Designing a minibinder against sporulation protein YabP

The target is sporulation protein YabP from Bacillaceae: MNNVDMKQEHTVSMAGRKTVELTGVQQVERFDSSEFLLQTVMGKLKVRGSGLKMKHFDTVNKKAAIEGRISSFLYVDSSAGKSFFKRSK

The starting design is a 73-residue minibinder: SPPGEVLDQLVIRYPDGIVIEILIVRESDDTANIYLWVNKDGESKRYEKPGKVKIEDARRLAKEFADKVHAQQ

The two are predicted to dock like this:
């Protein structure tokens, strides 16, 4: 089996602010009924709301689904101020 | 330590192709909740272990719970 060339796309599909399906999910740092903090291939993602639960979770296929009442959806950059952007380097 | 912190993640691949994902999530300074998802044929079923566990026992109990859930598949 060949795992050397894994391409992971991060996609987001939201229905009615009640269910969001995600691909490219690598890890879950936090979750409770009001907040999820996820590592994705495109960066750290914070999902906030109420009554949240993780409906599906499959890191072999890099997929997750969150259901509940979703109020915000935010990508969070690194907090240390390290140069994640090195234009000419 | 705030509740909701993911303390550990386990992935168990069974010989029959079923994969169980496990999250161990802080409940208090000493306790955690265990969540798992049984993944097969592109579908995912969510299970919660009843009750909190002591964090020091969480990995062992999570593996035991996963094996029990797997045996019922």

Every structure and change in binding described here is a computed prediction, and none has been measured.

Round 1 puts alanine in place of the binder's Val11 and Glu21, asparagine in place of Leu23 and tyrosine in place of Phe65. At a quick pass, this seems to hurt predicted binding badly. No reliable pose emerges, so the starting design remains the parent, the version on which substitutions are made. In it, Leu23 rests against target Val28, Phe31 and Phe57, and Glu21 hydrogen-bonds to target Thr59. A polar asparagine plausibly suits that oily patch poorly, though the substitutions' effects cannot be separated.

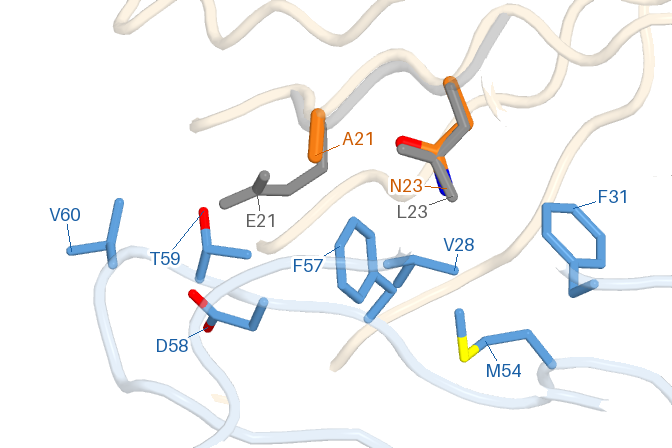
Alanine for Glu21 and asparagine for Leu23, laid onto the parent's pose, with old side chains gray, new ones orange and target residues, including Phe31, Phe57 and Thr59, blue. Only one of the repeated predictions is pictured each time, with dashes for its possible hydrogen bonds; the text goes by what most predictions agree on, which may be fewer bonds.

In round 2, the binder with asparagine in place of Ser44 is predicted to underperform the parent. Serine, on the fourth strand, lies against target His56 and hydrogen-bonds to the backbone of target Phe57. Asparagine bonds instead to the backbone of target Glu29, in a different pose, suggesting that it fits the original spot less well.

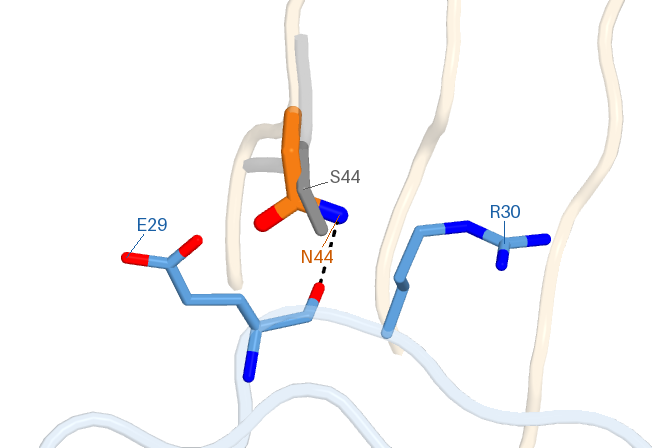
Asparagine for Ser44 near target Glu29 and Arg30, with the parent laid onto the new pose.

Here's what tryptophan in place of Pro3 and Leu23, with phenylalanine in place of Glu21 and Asn39, does in round 3: it sharply lowers predicted affinity. The binder has no dependable placement. Large rings may crowd the interface, and phenylalanine cannot reproduce the hydrogen bonds from Glu21 to target Thr59 or from Asn39 to the backbone of target Phe57.

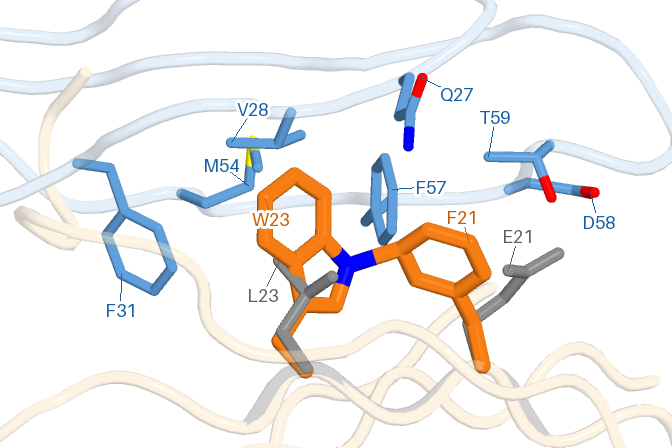
Phenylalanine for Glu21 and tryptophan for Leu23, laid onto the parent's pose near target Phe31, Phe57 and Thr59.

Round 4 brings aspartate in place of Glu5 and Leu23, lysine in place of Val6 and isoleucine in place of Val11. As modelled, these appear to compromise binding severely, and the pose is uncertain. Val6 and Leu23 both touch target Val28 and Phe31 in the parent, so the cost of burying charge there is a likely contributor.

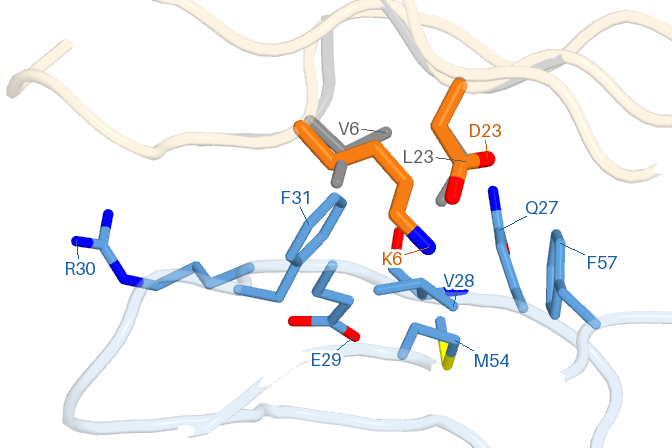
Lysine for Val6 and aspartate for Leu23, laid onto the parent's pose near target Val28, Phe31 and Phe57.

With serine in place of Val6 in round 5, the binder is expected to bind about as strongly as before, and the parent stays. This loop residue stops packing against target Val28, Arg30 and Phe31 but keeps its backbone pairing with target Glu29. Both the serine and binder Gln9 gain hydrogen bonds to the backbone of target Val28, perhaps offsetting the loss.

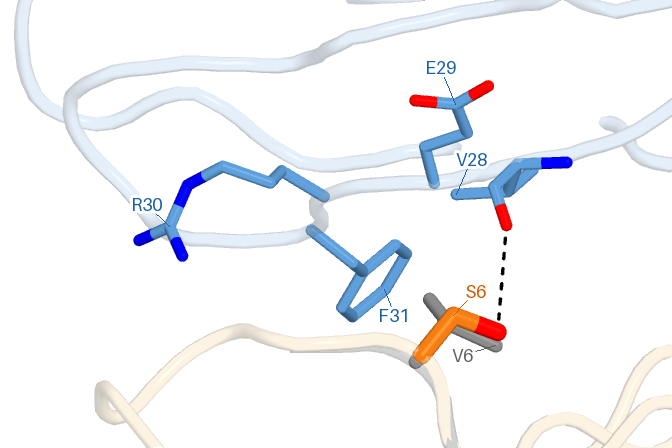
Serine for Val6 beside target Val28, Glu29, Arg30 and Phe31.

A quick look at round 6, isoleucine in place of Trp37: it seems to hurt predicted binding greatly. From the third strand, tryptophan contacts target Met54, His56 and Phe57 and hydrogen-bonds to the Met54 backbone. Isoleucine is hydrophobic too, but lacks the broad ring and its NH donor, which may be why no convincing pose forms.

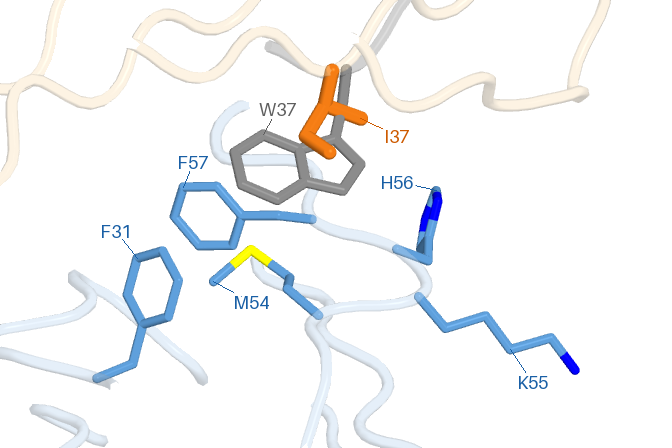
Isoleucine for Trp37 beside target Met54, His56 and Phe57.

The round 7 binder, with tyrosine in place of Leu23, falls far short of the parent in predicted binding. Leucine reaches from the second strand to target Val28, Phe31 and Phe57, whereas the variant cannot be placed reliably. The site probably has little room for a rigid ring with a polar tip.

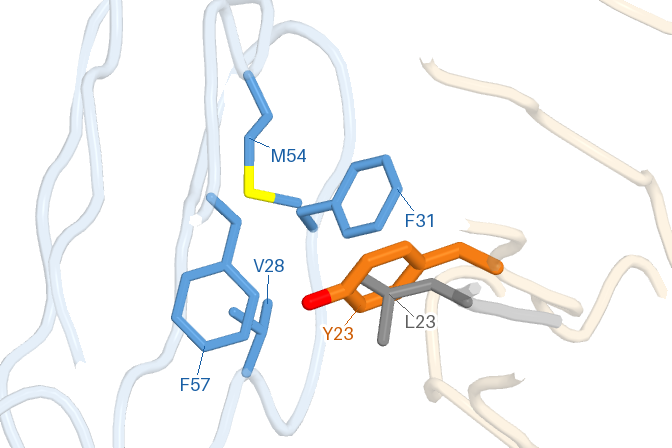
Tyrosine for Leu23 among target Val28, Phe31 and Phe57.

Here's what alanine in place of Trp37 does in round 8: it lowers computed affinity. The pose changes, and alanine touches target Phe31 instead of Met54, His56 and Phe57. As with isoleucine, removing the ring seems to cost the binder an anchor for its original orientation.

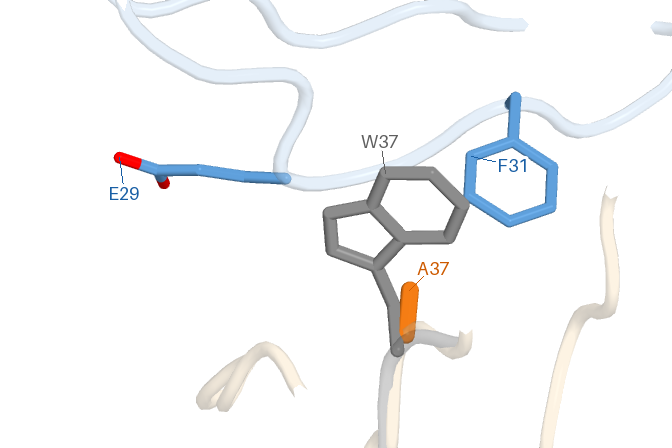
Alanine for Trp37 near target Glu29 and Phe31, with the parent laid onto the new pose.

By the round 9 prediction, valine in place of Arg13 appears to compromise binding heavily, leaving no trustworthy pose. Arg13, on the first strand, only grazes target Val60, so the contacts do not explain a loss this large.

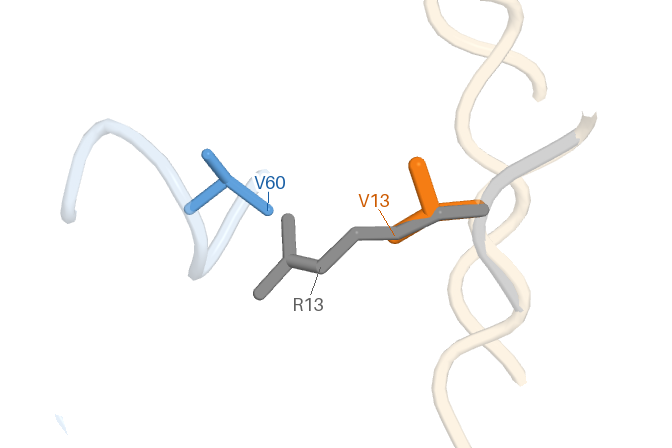
Valine for Arg13, laid onto the parent's pose near target Val60.

Following round 10's substitution, arginine in place of Tyr35, the binder is predicted to bind more weakly. Either side chain reaches from the third strand to target Phe31. The contact survives, but an aromatic ring may be a better partner for that phenylalanine than a flexible, charged chain.

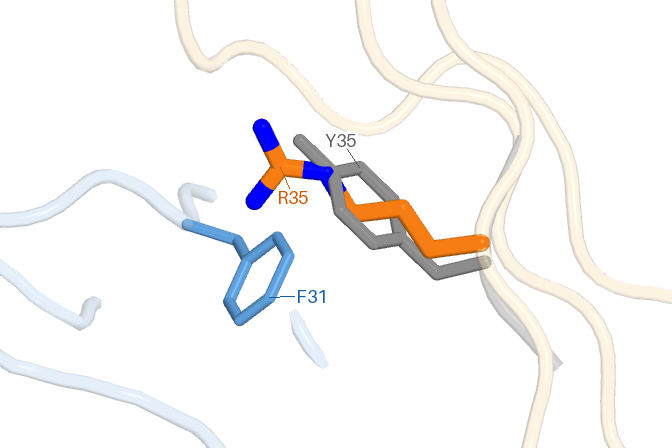
Arginine for Tyr35 beside target Phe31.

On a quick pass, round 11's alanine in place of Val25 seems neutral for predicted binding, and it is not kept. Alanine still meets target Phe31 from the second strand, although binder Val6 loses its packing against target Arg30. A smaller nonpolar group apparently suffices here.

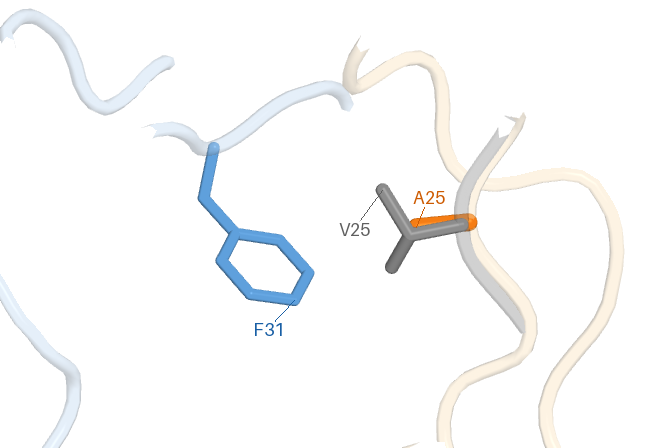
Alanine for Val25 beside target Phe31.

In round 12, the binder with aspartate in place of Ser1 is predicted to outbind the parent, and becomes the new parent. Neither N-terminal residue holds a steady contact with the target. Elsewhere, binder Gln9 gains packing against target Gln27 and hydrogen bonds to the backbones of target Gln26 and Val28, while binder Arg46 no longer sits near the like-charged target Lys53. Any benefit therefore looks indirect.

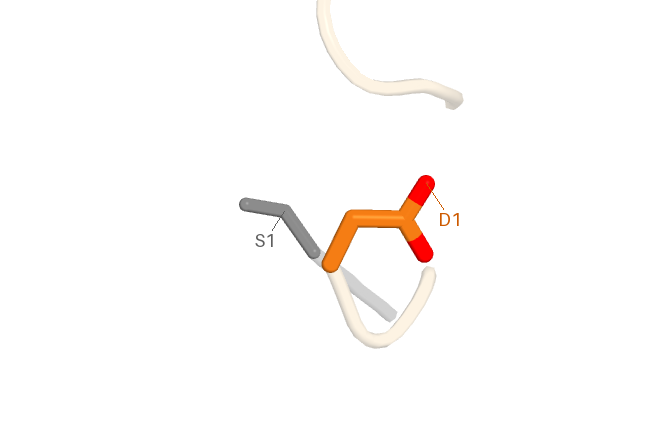
Aspartate for Ser1, with no target residue close enough to draw.

Round 13 puts asparagine in place of Pro2, valine in place of Arg13, arginine in place of Glu21 and tyrosine in place of Arg46. Here's what they do together: they lower predicted affinity steeply. Asn2 gains a hydrogen bond to target Arg30, but position 13 loses the packing it now has against target Val60, and positions 21 and 46 lose their hydrogen bonds to target Thr59 and Met54. Binder Gln9 also sheds contacts, so the damage may be shared.

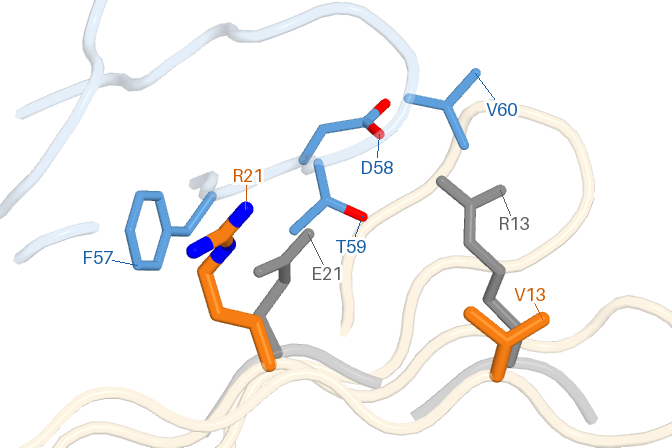
Arginine for Glu21 and valine for Arg13 near target Phe57, Asp58, Thr59 and Val60.

Round 14 tries isoleucine in place of Glu5, tyrosine in place of Gln9, methionine in place of Val25 and phenylalanine in place of Arg46. As computed, these appear to compromise binding severely, and no clear pose results. In the parent, Gln9 and Arg46 both hydrogen-bond to the target's backbone. Aromatic replacements may disrupt that, though no single substitution can be blamed.

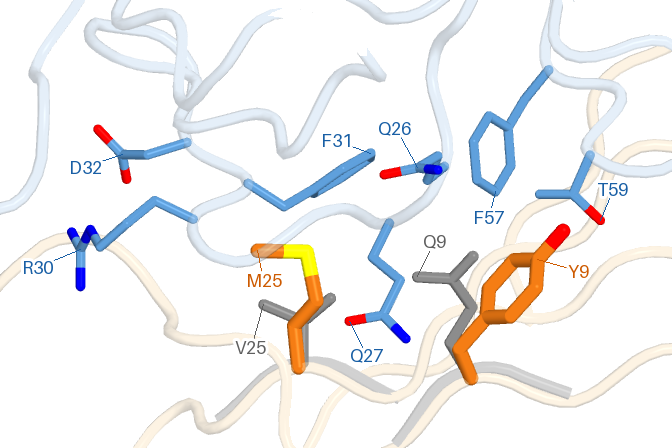
Tyrosine for Gln9 and methionine for Val25, laid onto the parent's pose near target Gln26, Gln27, Phe31 and Phe57.

With alanine in place of Glu21 in round 15, the binder is expected to bind far more weakly. Glutamate, on the second strand, lies along target Phe57, Asp58 and Thr59, bonding to both the side chain and backbone of Thr59. Without it the pose is unresolved, suggesting that in this parent those bonds outweigh any repulsion from Asp58.

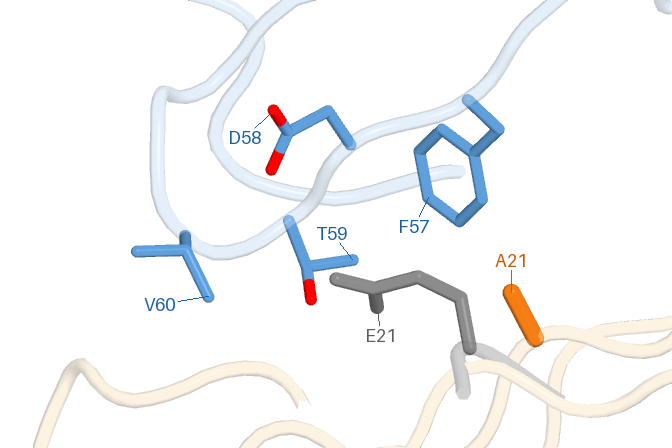
Alanine for Glu21 beside target Phe57, Asp58 and Thr59.

A quick check of round 16, arginine in place of Asn39: it seems to hurt modelled binding badly. Arginine forms a salt bridge with target Asp58 but gives up this third-strand position's hydrogen bond to the backbone of target Phe57. Binder Gln9 also loses its hold on target Gln26, Gln27 and Val28. Pairing charges apparently cannot make up for the shorter amide's fit.

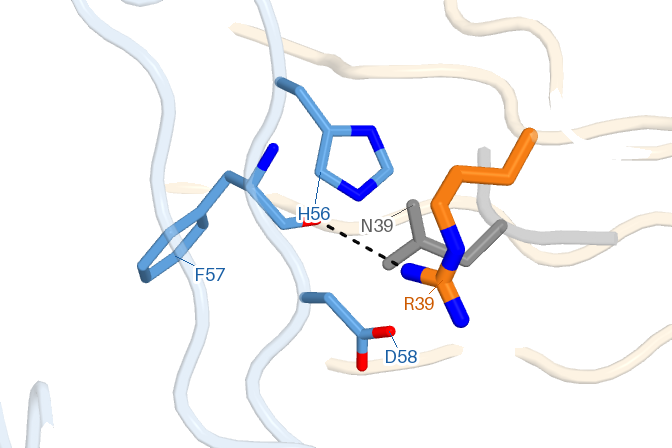
Arginine for Asn39 beside target His56, Phe57 and Asp58.

The round 17 binder, with proline in place of Arg46, is predicted to outbind the parent, and proline is carried forward alongside Asp1. This fourth-strand position loses its hydrogen bond to the backbone of target Met54 and now only brushes Met54 and Lys55. Binder Gln9 leaves target Gln26, Gln27 and Val28 to bond with Thr59. Proline might stiffen the backbone usefully, but the contacts offer no clear explanation.

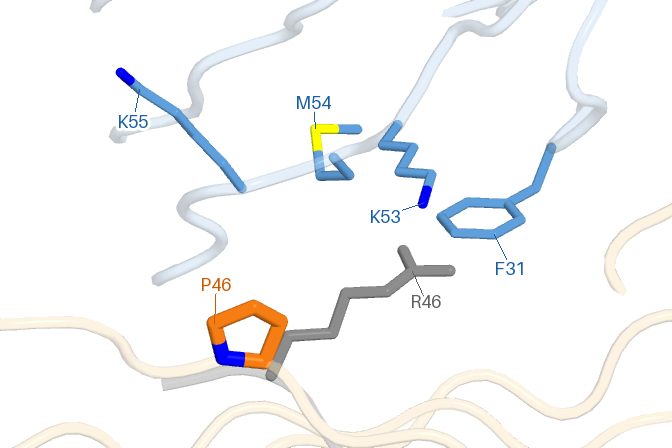
Proline for Arg46 near target Lys53, Met54 and Lys55.

Round 18 puts serine in place of Pro2, alanine in place of Val11 and Glu21, and tyrosine in place of Lys49. Following these substitutions, the binder is predicted to bind more strongly, and all four are kept. Ala21 rests on target Phe57, giving up the bonds to target Thr59 but removing a negative charge beside target Asp58. Binder Gln9 returns from Thr59 to target Gln26, Gln27 and Val28. Ser2 and Ala11 only skim the target, and Tyr49 makes no lasting contact. Since Ala21 alone fares very poorly in round 15, its effect seems to depend on Pro46 or the accompanying substitutions.

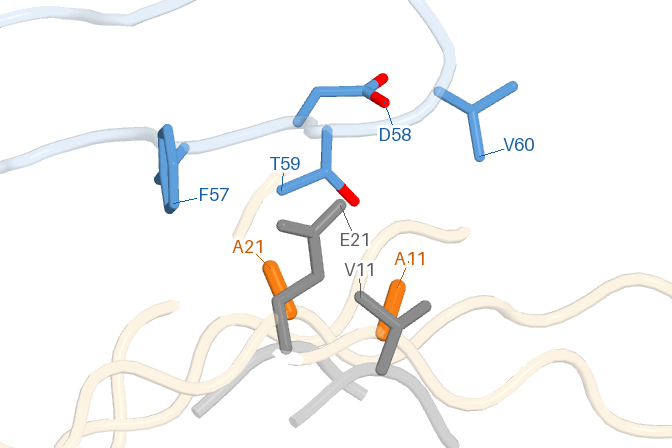
Alanine for both Glu21 and Val11 near target Phe57, Asp58, Thr59 and Val60.

Here's what valine in place of Trp37 does in round 19: it drastically lowers predicted affinity. In this parent, tryptophan spans target Phe31, Met54, His56 and Phe57 and still bonds to the Met54 backbone. Valine yields no credible pose, presumably because, like isoleucine and alanine, it supplies neither the reach nor the hydrogen bond.

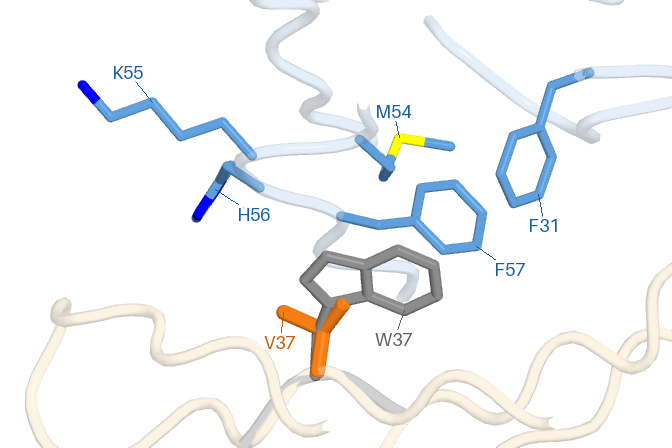
Valine for Trp37 beside target Phe31, Met54, His56 and Phe57.

The best design overall comes from round 18 and carries Asp1, Ser2, Ala11, Ala21, Pro46 and Tyr49. It is predicted to bind far better than the starting design, with a confidently modelled interface.

Its sequence is: DSPGEVLDQLAIRYPDGIVIAILIVRESDDTANIYLWVNKDGESKPYEYPGKVKIEDARRLAKEFADKVHAQQ

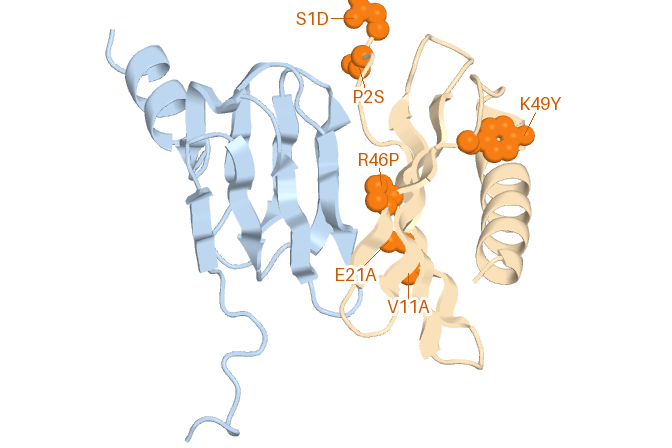
The final complex, with the target pale blue, the binder pale orange and side chains that differ from the start as orange spheres.

Against YabP, the predictions favor a binder that covers the hydrophobic surface around target Val28, Phe31, Met54 and Phe57 with well-fitted side chains. On the binder, that means tryptophan at 37, where every smaller replacement tried does worse, and leucine at 23, where tyrosine fares badly, as do combinations containing asparagine, aspartate or tryptophan. Tyrosine is preferred over arginine at 35, while 25 accepts valine or alanine.

Around this core, the predictions favor hydrogen bonds to the target's backbone from neutral polar side chains: binder Gln9 to target Gln26 and Val28, and binder Asn39 and Ser44 to target Phe57. The binder's loop residues Pro3, Gly4 and Val6 use their own backbone to hold target Glu29 through Phe31, which may be why position 6 tolerates serine.

The predictions argue against larger residues such as arginine at 39 or asparagine at 44, and against valine at 13 despite that position's modest contact. Alanine at 21 is favored only alongside certain other substitutions. Asp1 and Pro46 each improve predicted binding with little or no direct contact, so positions at and beyond the edge of the interface deserve attention too.